Substitutions in a minibinder against a zinc ribbon domain-containing protein

The target is a zinc ribbon domain-containing protein from the Terrabacteria group. Its binding site consists mostly of loops and strands, with a short stretch of helix near the N-terminus. Every structure here is computed, and every binding outcome is inferred from those structures without measurement.

Target sequence: MKRLYRYVGPHDLRRLLDQPTPRCCIERPHDVRAWLEQSHRPGTTLYQVTVTFIIDGDERLWIADQRSEHVVCARGQAIYAAGEITFWLHQTQVDICEISNQSTGYCPEPGSWAVVTAVLERIGLPHPATWTVAYLFRRCQACETINLIKDDWFECAVCGVPLSEHWNFE

Starting binder, 80 residues: RPPRIVFRLKDGRVFDMDGIKTAEDLDEAIERLRESYEEAVSETDDPAERAYLDRRYDRLIDQIELFASDYRYRELLRAR

Backbone model:
């Protein structure tokens, strides 16, 4: 079962939806190069660019400038995945060299990789076998802090109480 | 109410991530955390407690930096 993640980040960032930054739906690898080359002027045919991404409810890949909020890229909607992609453009080829589920606004599970890899394979984008960086997020039930879990240490970094081992952004 | 990122220093004071809007705010938050950590370490003579403080400090720094990276450009986005 795929999980839809709703926005759980700061409420005031939703105001950016009033003037949303551009995004691009990626249906094939050329779409990546075309969109990135519109905003870059490479001195060579080789460069790296990091972008914000989401997978929407229709399983479409959207990318946006790295400085764009995931909630803006998603147009405020629930999503199947969110994070960052680093593309490596060389000659005529587009590769993904880094990909993460880094989105504190949506806190997606590492298990969202299943949806991401299916979408990337459909598009035909070469990519790593899994997340190059995976983040595990949990909400503290006592102080409401969103915690980044490291080393299987399920304890709130702020207040010290135990954290759920299960996803808990209801 | 949407969830908020809050961390508490060893001295019990609360720092709200919604208050980090600039690089200077981020630097101040990290400096305050470092000062609280160093004070706690200077008062600690138990190696297990020291190891716990080190782990908690490292994790709080990682959290602040990760969450600040998501928020550190929002002033620039408002200007668009």
């Amino acid at each position: 079962m795929k999980r839809l993640y709703r926005y759980v980040g700061p409420h005031d960032l939703r105001r950016l939806l009033d003037q949303p930054t551009p995004r691009c739906c990626i249906e094939r690898p050329h779409d990546v190069r075309a969109w990135l080359e519109q905003s870059h002027r490479p001195g060579t045919t080789l460069y790296q660019v990091t972008v914000t991404f989401i997978i929407d409810g229709d399983e479409r890949l959207w990318i946006a400038d790295q400085r764009s909020e995931h909630v803006v890229c998603a147009r405020g909607q629930a999503i199947y995945a969110a994070g960052e992609i680093t593309f490596w453009l060389h000659q005529t080829q587009v590769d993904i060299c880094e990909i993460s589920n880094q989105s504190t606004g949506y806190c997606p599970e590492p298990g969202s990789w299943a949806v991401v890899t299916a979408v990337l394979e459909r598009i035909g984008l070469p990519h790593p076998a899994t997340w190059t960086v995976a983040y595990l997020f949990r909400r503290c039930q006592a102080c409401e802090t969103i915690n980044l879990i490291k080393d299987d240490w399920f304890e709130c970094a702020v207040c010290g109480v135990p954290l759920s081992e299960h996803w808990n952004f209801e | 109410r949407p969830p908020r990122i809050v961390f508490r220093l060893k001295d019990g004071r609360v720092f709200d991530m919604d208050g980090i809007k600039t690089a200077e705010d981020l630097d101040e938050a990290i400096e305050r955390l470092r000062e609280s950590y160093e004070e706690a370490v200077s008062e600690t003579d138990d190696p297990a407690e020291r190891a716990y403080l080190d782990r908690r400090y490292d994790r709080l720094i990682d959290q602040i930096e990760l969450f600040a990276s998501d928020y550190r450009y929002r002033e620039l986005l408002r200007a668009r």

The starting binder lays its second helix across the site. Its Y52, R55, R56 and R59 gather around target W153, Q63 hydrogen-bonds to the backbone of target L148, and L66, F67 and D70 meet target T104. Below, target residues are labelled as such, and all others belong to the binder. Each mutant is made from the running best, initially the starting binder, and compared with it.

With R74K included, the binder is predicted to track the running best closely. R74, in the third helix, only grazes target E69, whereas lysine hydrogen-bonds to the backbone of target Q66 and forms a salt bridge with target E84. These new contacts bring no evident gain, and R74 stays.

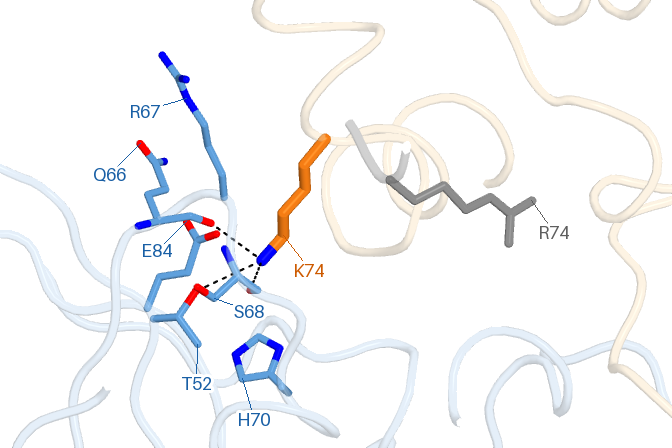
R74K near target Q66 and E84, with the old binder laid onto the new pose; in all close-ups the old side chain is gray, the new one orange and target residues blue. These views use one predicted model apiece and draw its polar contacts as dashes; the text follows the consensus of the predictions, so the two can differ.

The computed outcome of P3V with L60Y is a greatly destabilized complex, and both are dropped. P3, in the N-terminal loop, has no steady target contact, while L60 in the second helix packs against target A157. The mutant has no reliable pose to examine. Tyrosine may be too large for the leucine's place, but the two effects cannot be separated.

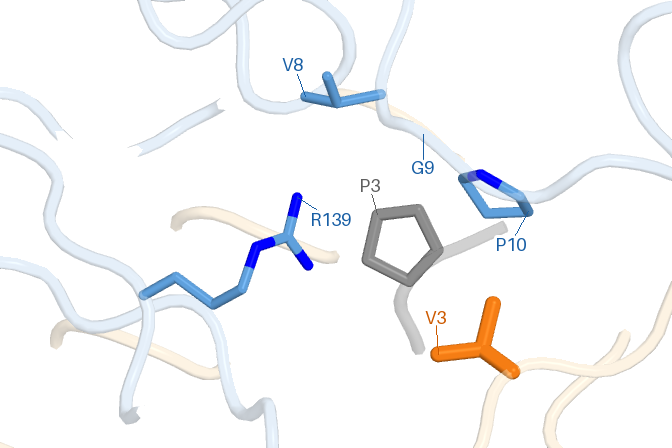
P3V, with the mutant laid onto the earlier pose, beside target V8, G9, P10 and R139.

P2D together with R4F improves predicted affinity, and this mutant becomes the running best. Neither original loop residue holds a steady contact. D2 just brushes target E144, but F4 packs against target V8, G9, P10 and I146, a largely nonpolar patch that suits an aromatic ring. The backbone of I5 also gains a hydrogen bond to target T145, while R59 loses one to the backbone of target L148. Engaging the loop plausibly explains the gain, though neither substitution is tested alone.

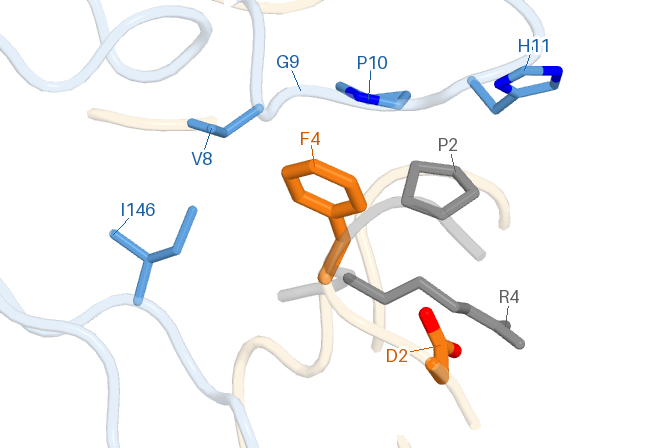
R4F and P2D with target V8, G9, P10, H11 and I146.

Carrying Y71H, the binder probably binds about as well as the running best. Histidine keeps this loop position's packing on target P10 and L13 and adds a hydrogen bond to target E69. However, the pose shifts and F4 leaves target G9, P10 and I146. Gains and losses may cancel, and Y71 is kept.

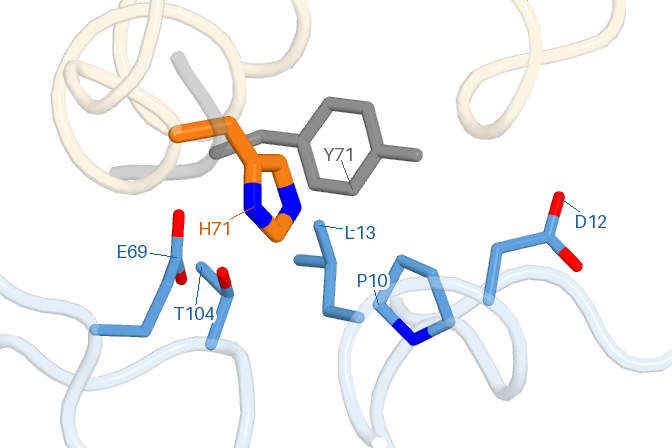
Y71H with target P10, D12, L13 and E69.

Predicted binding strength for the R59L mutant is lower than for the running best. From the second helix, R59 hydrogen-bonds to target N147 and the backbone of target W153 and E155, and packs on the tryptophan. Leucine packs on target K150 and W153 but has no polar group to make those bonds. Their loss is the likely cost, and R59 stays.

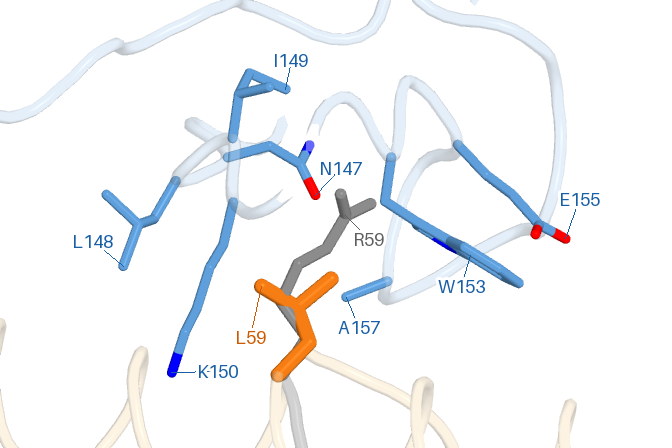
R59L with target N147, K150, W153 and E155.

With D62Y and F67H in its second helix, the binder is expected to underperform the running best. Y62 trades a salt bridge with target K150 for packing on target Y135, L148 and K150. The smaller, more polar H67 loses the phenylalanine's hold on target T104 and I146 and finds no steady replacement. Either loss could be responsible, and neither substitution is kept.

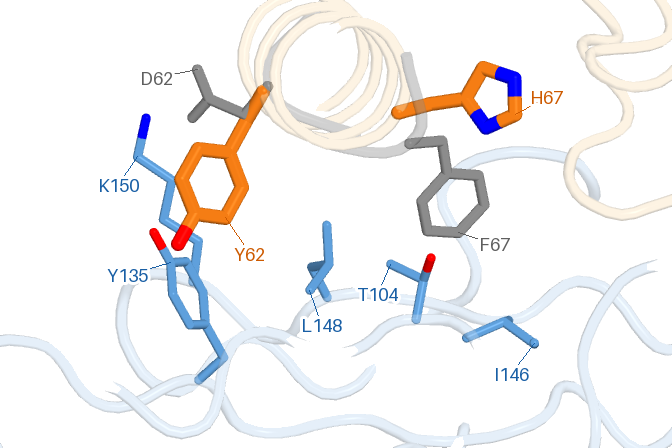
D62Y and F67H with target T104, Y135, I146, L148 and K150.

D70Y destabilizes the modelled complex and is set aside. At the end of the second helix, D70 hydrogen-bonds to both the side chain and backbone of target T104. Tyrosine still packs on that threonine and removes a like-charge approach to target E84, but loses the hydrogen bonds. A short polar acceptor appears more useful here than a large ring.

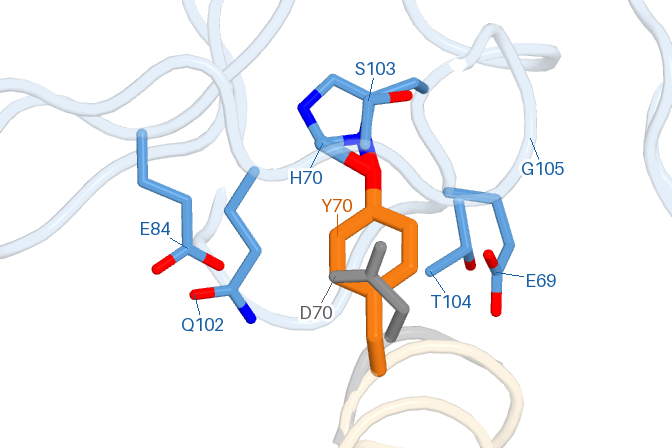
D70Y with target E84, S103 and T104.

The pair F4H and R55F weakens predicted affinity and is not retained. H4 leaves the patch around target P10 to pack on target C159 and hydrogen-bond to its backbone, and I5 loses its backbone bond to target T145. F55 packs on target W153, as the arginine does. The displaced loop is one possible cause, but the helix substitution may also contribute.

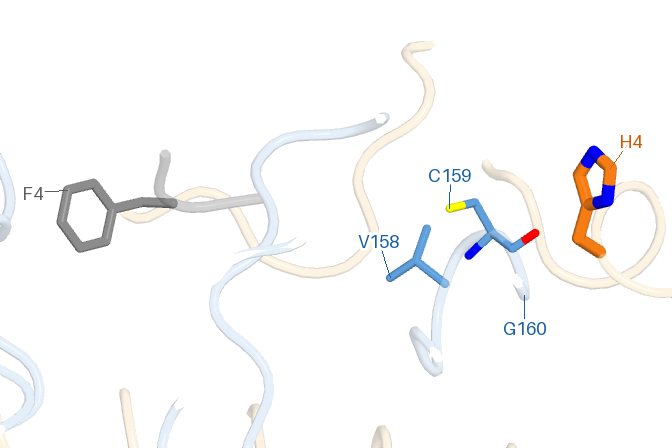
F4H, with the old binder laid onto the new pose, beside target V158, C159 and G160.

Carrying F4H and V6I, the binder is predicted to be much the same as the running best, which stays in place. Here H4 packs on target P10 alone. In the first strand, V6 skims target V158, and I6 adds only faint contact with target C143 and T145. R59 regains its bond to the backbone of target L148. Histidine at position 4 is thus tolerated in this pairing, so it cannot simply be blamed for the previous result.

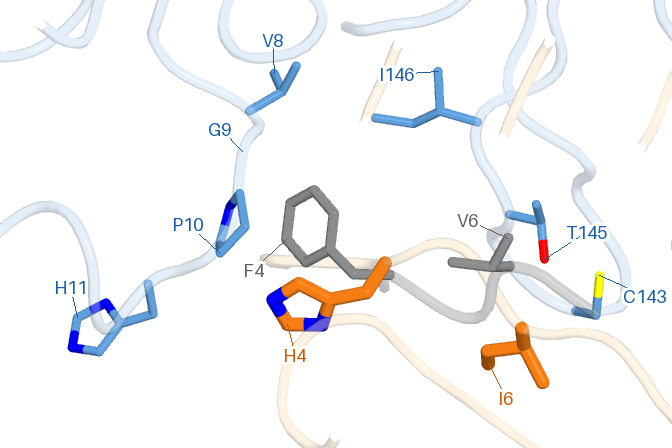
F4H and V6I with target P10, C143, T145 and I146.

Computed binding strength for the F7L and Q63D mutant is far lower than for the running best, and both are discarded. F7, in the first strand, has only marginal contact with target V158. Q63 packs on target N147 and L148 and hydrogen-bonds to the latter's backbone. No trustworthy pose emerges for the mutant. A short, charged aspartate may be poorly accommodated mid-interface, although F7L could share the blame.

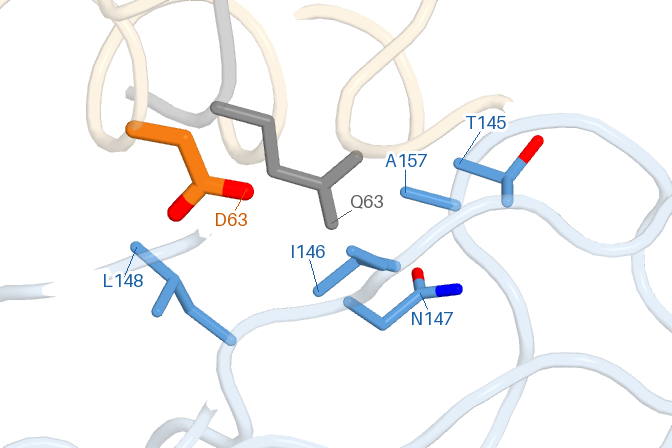
Q63D with target I146, N147, L148 and A157.

With R59M and Y71F included, the binder is predicted to fall short of the running best, so neither is kept. Methionine packs on target W153 and A157 but, like leucine, makes none of the arginine's hydrogen bonds. F71 retains the packing on target P10 and L13, while the pose shifts and F4 loses most of its patch. The result is consistent with a need for polar contacts at position 59, without isolating it.

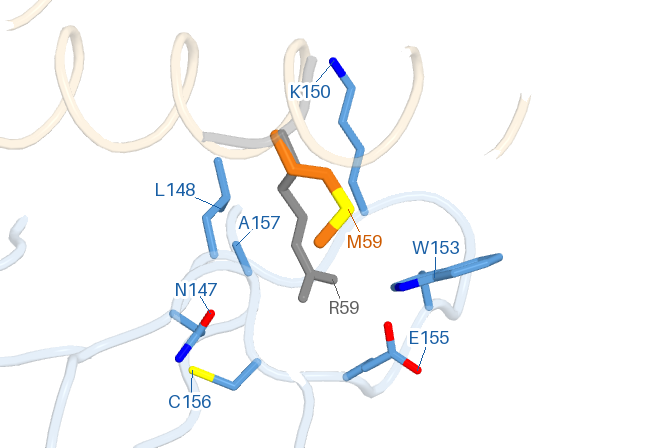
R59M with target N147, W153, E155 and A157.

The modelled outcome of R59K with D70G is a less stable complex, and the pair is dropped. Lysine preserves the positive charge, the packing on target W153 and the bond to the backbone of target E155, but not the bonds to target N147 and W153. Its single amine probably cannot span the partners that arginine's broad tip reaches. Glycine also gives up the bonds to target T104, so the cost may be shared.

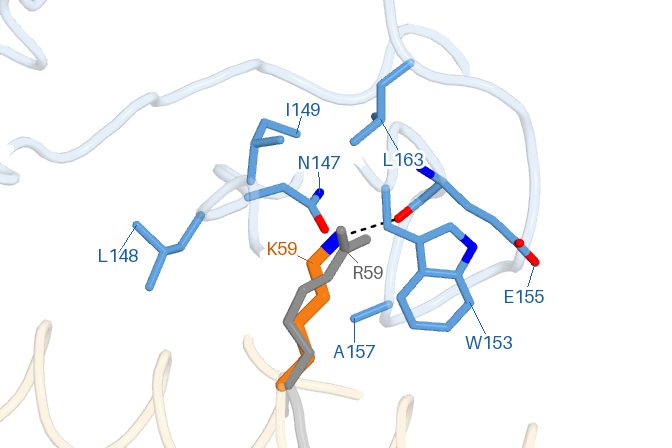
R59K with target N147, W153, E155 and A157.

F7W combined with Q63M raises predicted affinity, giving a new running best. The larger W7 turns a glancing contact with target V158 into packing on both target T145 and V158. M63 still packs on target N147 and L148, though it gives up the glutamine's hydrogen bond, and I5 loses its bond to target T145. Added nonpolar contact seems to outweigh these losses, with the credit belonging to the pair.

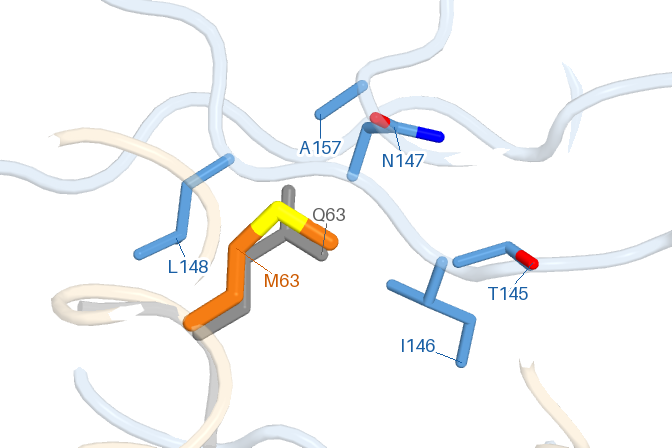
Q63M with target T145, N147, L148 and A157.

Carrying D2E, the binder is probably weaker than the running best, according to the prediction, and D2 stays. In the running best, D2 now packs on target H11. Glutamate has the same charge and is slightly longer, yet holds no steady contact, and W7 loses its packing on target T145. Side-chain length therefore seems to matter here, beyond charge.

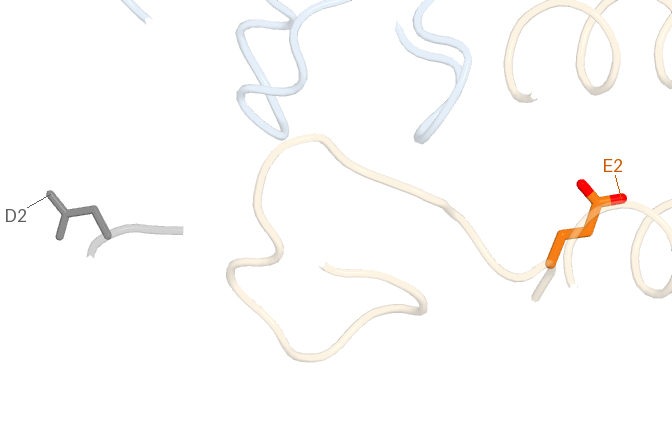
D2E, with the old binder laid onto the new pose and no target residue close enough to be drawn.

Predicted binding strength for the M63F and F67H mutant is far below that of the running best, and neither is adopted. F63 abandons target N147 and L148 for target T104 and I146, the surface that F67 otherwise covers. H67 makes only slight contact with target P10 and T104. The rigid ring apparently fails to replace the flexible methionine, and histidine again leaves position 67 poorly packed.

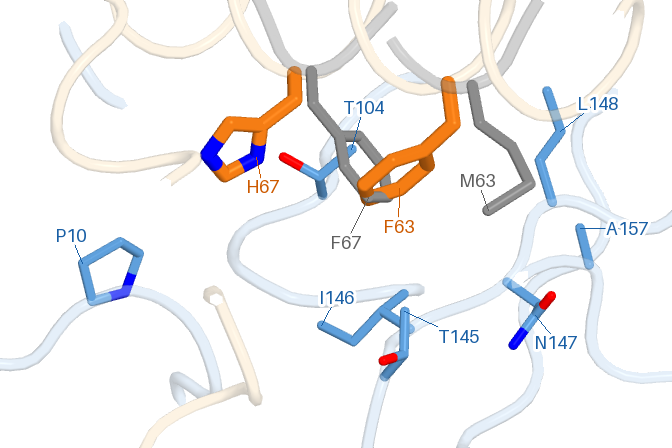
M63F and F67H with target T104, I146, N147 and L148.

With M63L and L66I included, the binder is expected to underperform the running best by a wide margin, and both are dropped. L63 has the same partners as methionine. I66 keeps target Q102, Y135 and L148 but loses target T104 and F137. Elsewhere, W7 comes off target T145 and V158, and Y52 loses its hydrogen bond to target E155. Branching close to the helix backbone may disturb the fit, but the local contacts alone do not explain so large a drop.

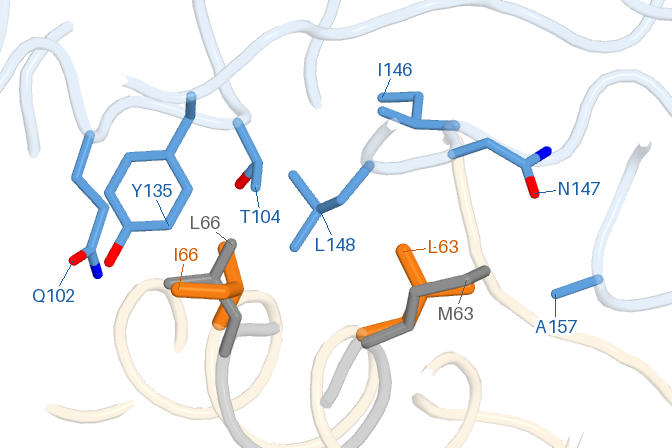
L66I and M63L with target Q102, T104, Y135, N147 and L148.

I5T stabilizes the computed complex and is carried forward. I5 packs on target I146, whereas the smaller, more polar threonine packs on target P10. Its neighbours gain contacts too: D2 packs on target P10 and hydrogen-bonds to the backbone of target H11, and F4 reaches target E144. The benefit probably comes from better seating of the whole N-terminal loop.

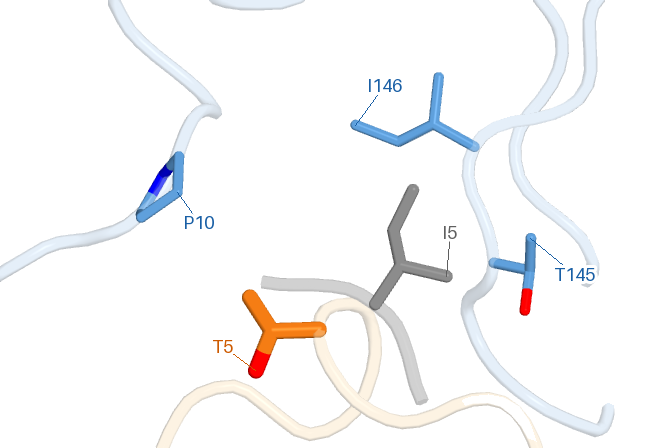
I5T with target P10, T145 and I146.

R56K leaves predicted affinity essentially as it is, and R56 is retained. In the second helix, the arginine packs on target W153 and A157 and hydrogen-bonds to the backbone of target A157 and V158. Lysine only grazes target W153 and A157. The contacts do not explain why this loss costs so little.

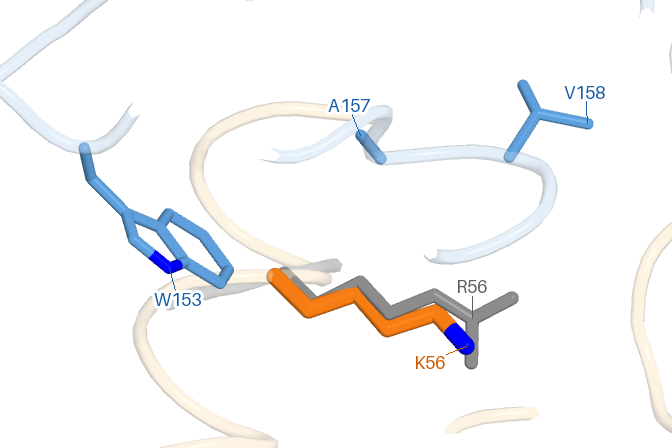
R56K with target W153, A157 and V158.

The best design overall carries P2D, R4F, I5T, F7W and Q63M. It is predicted to bind far better than the starting binder, and its interface is modelled with confidence.

Final binder: RDPFTVWRLKDGRVFDMDGIKTAEDLDEAIERLRESYEEAVSETDDPAERAYLDRRYDRLIDMIELFASDYRYRELLRAR

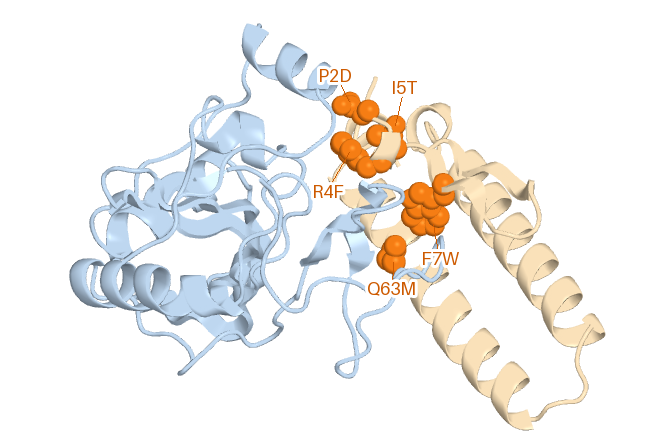
The final complex, with the target pale blue, the binder pale orange and side chains that differ from the start as orange spheres.

Against this target, the predictions favor a helix that combines precise polar contacts with nonpolar packing. The clearest preferences are arginine at binder position 59, bonding to target N147 and the backbone around target W153, and aspartate at 70, bonding to target T104. Between them, the favored set is an acid at 62 facing target K150, flexible methionine at 63 against target N147, and leucine at 66 and phenylalanine at 67 over target T104, with F67 also covering target I146. L60 packs on target A157 and V158. These preferences are less certain because they come from paired substitutions.

The predictions also favor an engaged N-terminal segment, with short aspartate at 2, a ring at 4 and threonine at 5 around target P10, and tryptophan at 7 on target T145 and V158. Positions 56 and 74 accept lysine, and 71 accepts histidine, without predicted gain. The substitutions to avoid are leucine at 59, tyrosine at 70 and glutamate at 2, each unfavorable on its own. On the evidence of pairs, the predictions also discourage other replacements at 59, tyrosine at 60 or 62, aspartate, phenylalanine or leucine at 63, isoleucine at 66 and histidine at 67.